User: The target is a DUF7587 domain-containing protein from Aspergillus.

Target sequence: MLNSQGSLVRFRNTQSQRQLFAKLPQLPRQFFRCQHDGSFTSFGPREGFESGGHCDTSLSYWLNRGNILEHIDWDRRPLEPLPFISVFDNEDDVYDLAGHHQDLRRSGIIIAKINTSTLERAFLQINFEDRTVQLPVWTNNECATFISTDALREHLEVPEWIGQRSEWFALDYIPASMIERAVQVVIL

Starting minibinder: HNRPGQRLATVFPADPEDPRNFAVLLYVNGELHEFLAYYDPETDEVEVVEEGEYAERVREAVRLILGQ

Advisor: All structures and binding outcomes here are predictions from modeled complexes, not measurements.

User: With the start as the reference, what do the binder edits Gly5Arg and Glu60Gln do?

Advisor: They are predicted to be neutral, so the reference stays. In a binder loop, Arg5 rests against target Tyr95, which glycine only grazed. In the helix, Gln60 meets target Leu188 just as glutamate did.

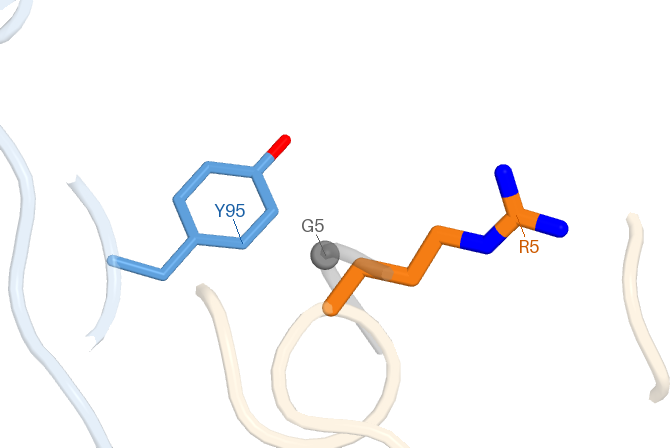
Gly5Arg beside target Tyr95, with the old side chain gray, the new one orange and the target blue. Here and below, any dashes link polar atoms that lie close in one sampled model; only those that persist from model to model count as bonds in the text.

User: What about Arg7Ile with Arg57Lys?

Advisor: Computed binding goes up sharply, and this mutant becomes the reference. Loop residue 7 keeps its backbone hydrogen bond to target Leu188 and now also packs against it, plausibly because isoleucine suits a nonpolar neighbor. Helix residue 57 retains its contact with that leucine. The pose shifts, giving binder Arg3 a salt bridge to target Asp103 and binder Thr10 a hydrogen bond to target Tyr95. Neither edit can be credited alone.

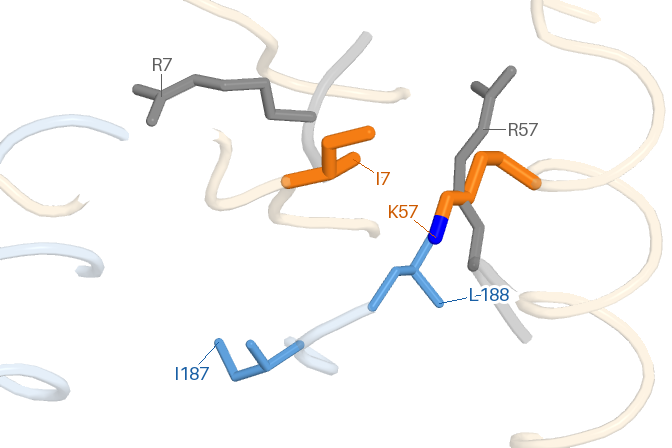
Arg7Ile and Arg57Lys with target Ile187 and Leu188.

User: And Phe12Glu with Lys57Arg?

Advisor: This is a far poorer predicted binder. Phe12, on the binder's first strand, lay against target Arg181 and Val183. Glutamate forms salt bridges with target Lys113 and Arg181 but leaves the valine, while Arg57 only brushes target Leu188. Charge pairing may not repay the lost nonpolar contact.

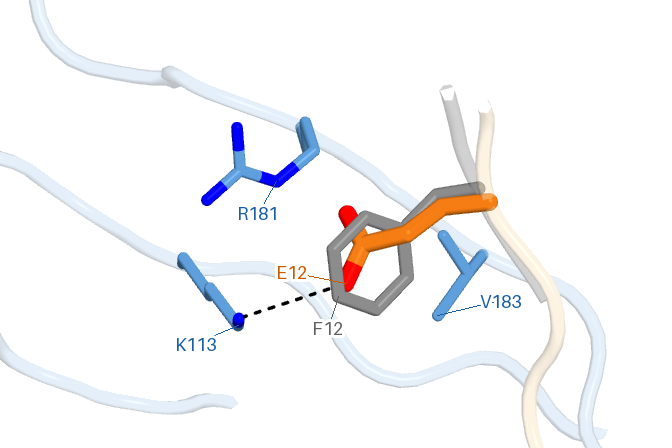
Phe12Glu with target Lys113, Arg181 and Val183.

User: How do Leu8Tyr and Thr10Phe fare?

Advisor: They are computed to be strongly unfavorable. On the first strand, Leu8 nestled among target Tyr95, Ala98, Val185 and Ile187, and Thr10 hydrogen-bonded to that tyrosine. The mutant cannot be placed reliably, perhaps because the rings overcrowd this patch.

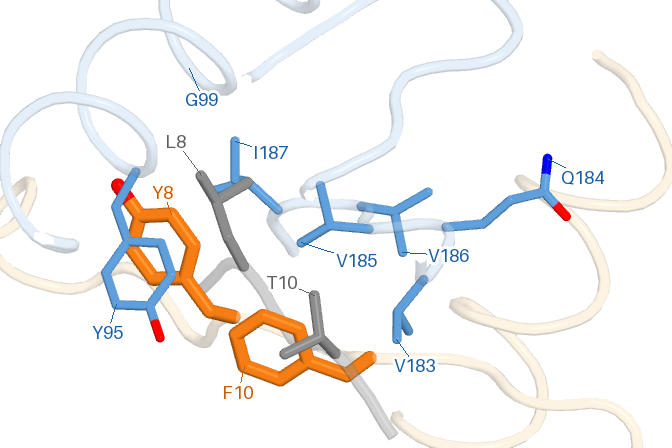
Leu8Tyr and Thr10Phe with target Tyr95, Val183, Val185 and Ile187.

User: What happens with Pro4Lys and Ile7Ala?

Advisor: Computed binding is essentially unchanged, and the reference stands. Loop position 4 has no lasting target contact either way. Ala7 keeps both the backbone bond and the packing with target Leu188, although binder Ala9 and Lys57 lose touch with it. Isoleucine's bulk therefore seems dispensable.

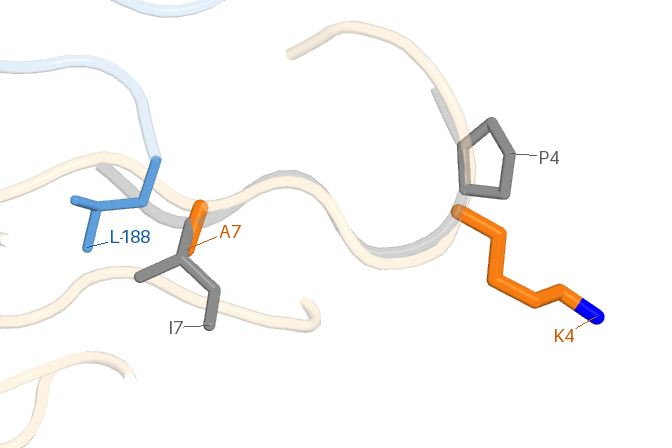
Ile7Ala and Pro4Lys with target Leu188.

User: Arg3Asn with Leu8Gln?

Advisor: The pair is predicted to be highly deleterious. No dependable pose emerges, so the new contacts are unknown. Asparagine lacks the charge that paired with target Asp103, and glutamine brings a polar amide where leucine met target Val185 and Ile187. Either could contribute.

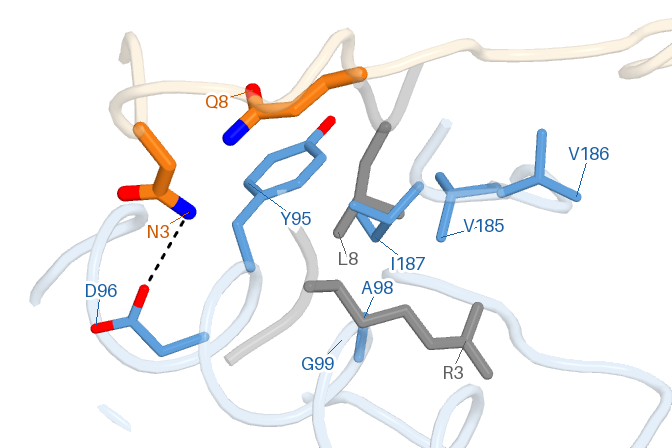
Leu8Gln and Arg3Asn with target Tyr95, Ala98, Val185 and Ile187.

User: How about Phe12Ile and Leu64Trp?

Advisor: Computed binding goes down steeply, and the binder's placement is uncertain. Isoleucine removes the ring that lay on target Arg181 and Val183. Helix residue Leu64 only skimmed target Ile187 and Leu188, but light contact need not mean there is room for tryptophan.

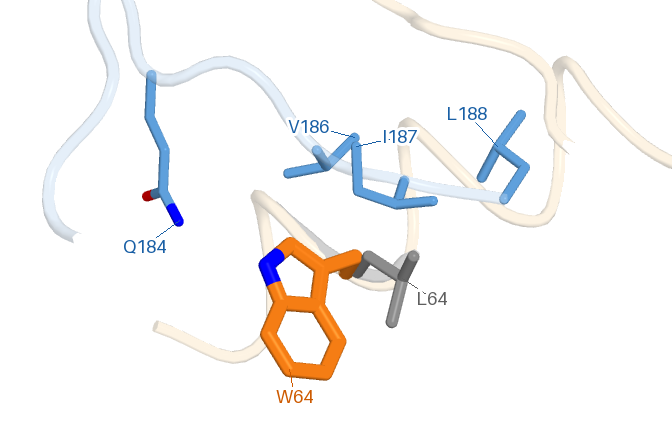
Leu64Trp laid onto the reference pose, near target Gln184, Val186, Ile187 and Leu188.

User: What do Leu8Pro and Leu25Phe do?

Advisor: They make a much poorer predicted binder. Of leucine's target partners, Pro8 keeps only Tyr95, while position 25, on the second strand, loses its hold on that tyrosine. The pose shifts and binder Thr10 loses its hydrogen bond. Proline, lacking a backbone NH, may distort the first strand.

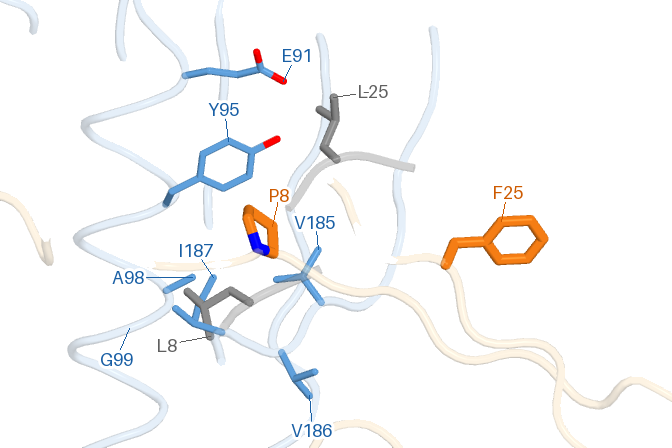
Leu8Pro and Leu25Phe with target Glu91, Tyr95, Ala98, Val185 and Ile187.

User: And Ile7Met with Leu32Ser?

Advisor: That combination is computed to be very unfavorable. Met7 preserves isoleucine's contacts with target Leu188. On the third strand, Leu32 leaned on target Glu91 and Tyr95, whereas the small, polar serine engages neither. Binder Thr10 also parts from the tyrosine, so weaker packing around that ring is a likely explanation.

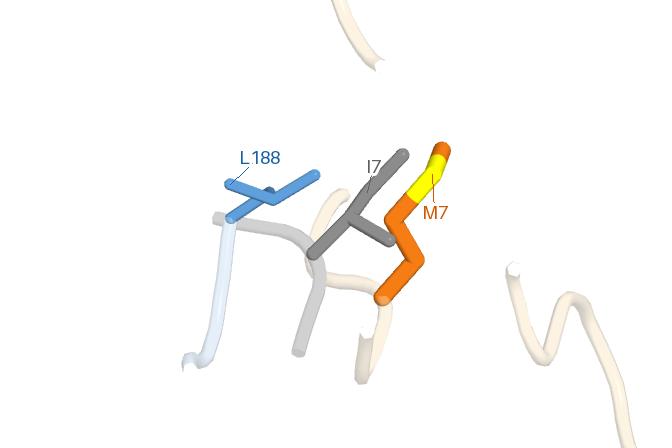
Ile7Met beside target Leu188.

User: Leu32Tyr together with Leu64Met?

Advisor: Predicted binding falls far below the reference, and the model settles on no convincing arrangement. Tyrosine may be too large for leucine's place beside target Glu91 and Tyr95, though its effect cannot be separated from methionine's.

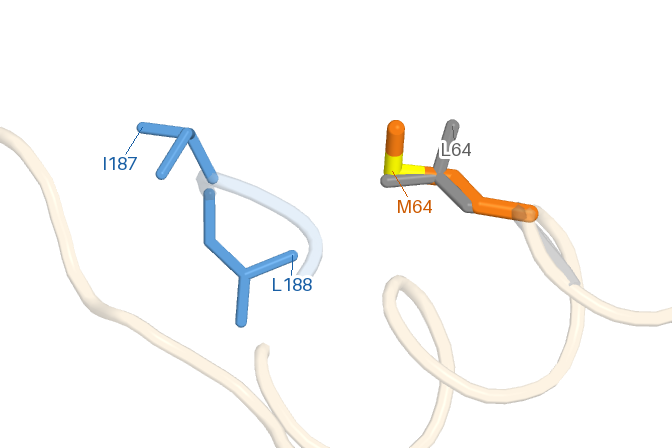
Leu64Met laid onto the reference pose, near target Ile187 and Leu188.

User: What of Leu8Trp and Leu64Ile?

Advisor: They are predicted to be severely deleterious, with no trustworthy pose. Both positions stay hydrophobic, which points to shape. Tryptophan may not fit between target Tyr95 and Ile187, and beta-branched isoleucine generally suits a helix less well than leucine.

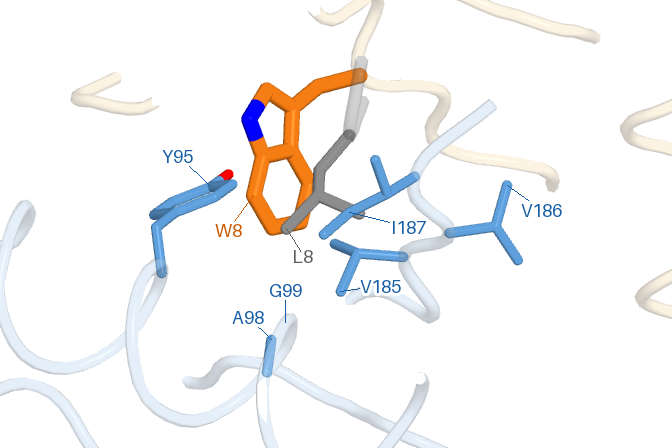
Leu8Trp with target Tyr95, Ala98, Val185 and Ile187.

User: How does Thr10Val with Phe12Tyr compare?

Advisor: Computed binding drops a long way. Valine matches threonine's size but lacks its hydroxyl, and it keeps target Val183 while losing Tyr95 and Val185. Tyr12 makes no stable contact where phenylalanine met target Arg181 and Val183. Even conservative changes can apparently unsettle this strand.

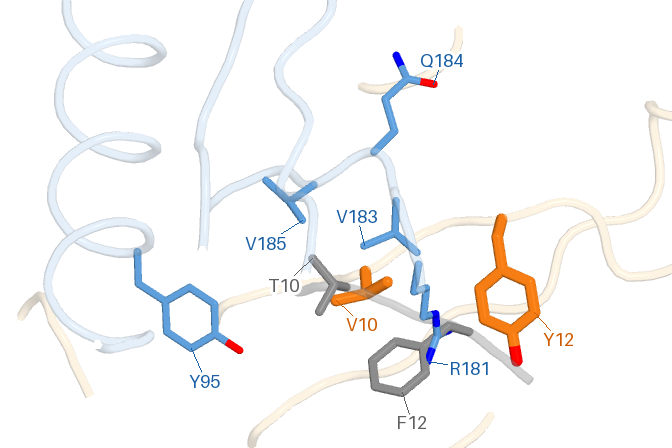
Thr10Val and Phe12Tyr with target Tyr95, Arg181, Val183 and Val185.

User: And Phe12Tyr with Glu60Leu?

Advisor: This mutant is a far poorer predicted binder. Tyr12 touches target Arg181 but not Val183, and binder Leu25 slips off target Tyr95. Leu60 meets target Leu188 as glutamate did. The added hydroxyl may be poorly accommodated, though losing the charge at 60 could also matter.

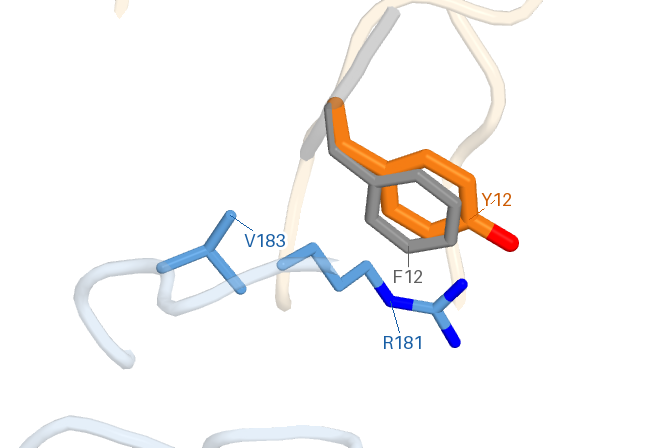
Phe12Tyr with target Arg181 and Val183.

User: What comes of Leu32Val and Glu60Arg?

Advisor: Together they are computed to be strongly unfavorable. Arg60 still lies against target Leu188, with the charge reversed. The shorter Val32 no longer reaches target Glu91 or Tyr95, and binder Thr10 loses the tyrosine too. The resemblance to the Ser32 mutant suggests that leucine's reach matters.

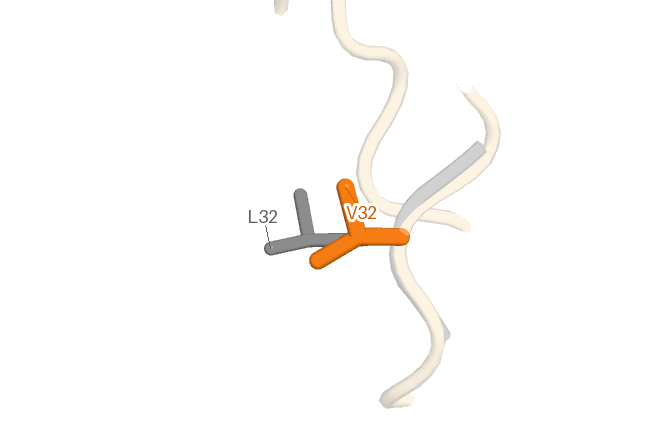
Leu32Val, with the reference binder laid onto the mutant's pose.

User: What about Arg3Pro with Asn21Leu?

Advisor: These edits are predicted to be beneficial, and the mutant becomes the reference. Pro3 gives up the salt bridge and scarcely meets target Asp103, but binder His1 gains a backbone hydrogen bond with target Asp96 and rests on target His100. Proline may stiffen the loop in a helpful shape. Position 21, on the second strand, has no steady target contact before or after, so contacts do not explain any part it plays.

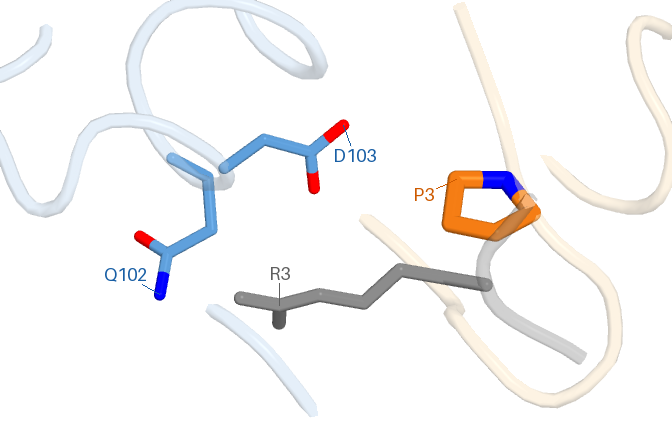
Arg3Pro near target Gln102 and Asp103.

User: Which design ranks highest overall?

Advisor: The one carrying Arg3Pro, Arg7Ile, Asn21Leu and Arg57Lys. It is a far better predicted binder than the start, with a confidently modeled interface.

Final sequence: HNPPGQILATVFPADPEDPRLFAVLLYVNGELHEFLAYYDPETDEVEVVEEGEYAEKVREAVRLILGQ

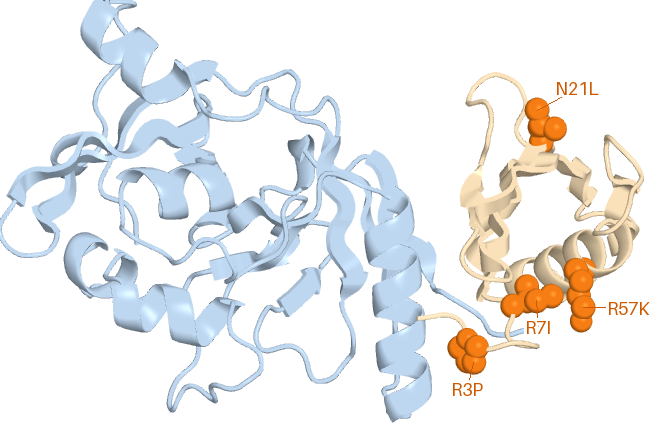
The final complex, with the target pale blue, the binder pale orange and side chains that differ from the start as orange spheres.

User: What does this target want from a binder?

Advisor: The predictions favor backbone pairing with the target's C-terminal stretch, from binder residues 7 and 9 to target Leu188 and Val186. Isoleucine or alanine serves at 7. Along the first strand, they favor leucine at 8 for the nonpolar patch, threonine at 10 to hydrogen-bond with target Tyr95, and phenylalanine at 12 against target Arg181 and Val183. Binder Leu25 and Leu32 add packing around target Tyr95, binder Lys57 and Glu60 flank target Leu188, and the binder's N-terminus reaches target Asp96 and His100.

Because the edits come in pairs, individual preferences are inferences. The predictions argue against aromatic, polar or proline residues at 8, replacing Thr10 or Phe12, and shrinking or enlarging Leu32. Every mutant altering Leu64 also fares much worse, so keeping it is the cautious choice.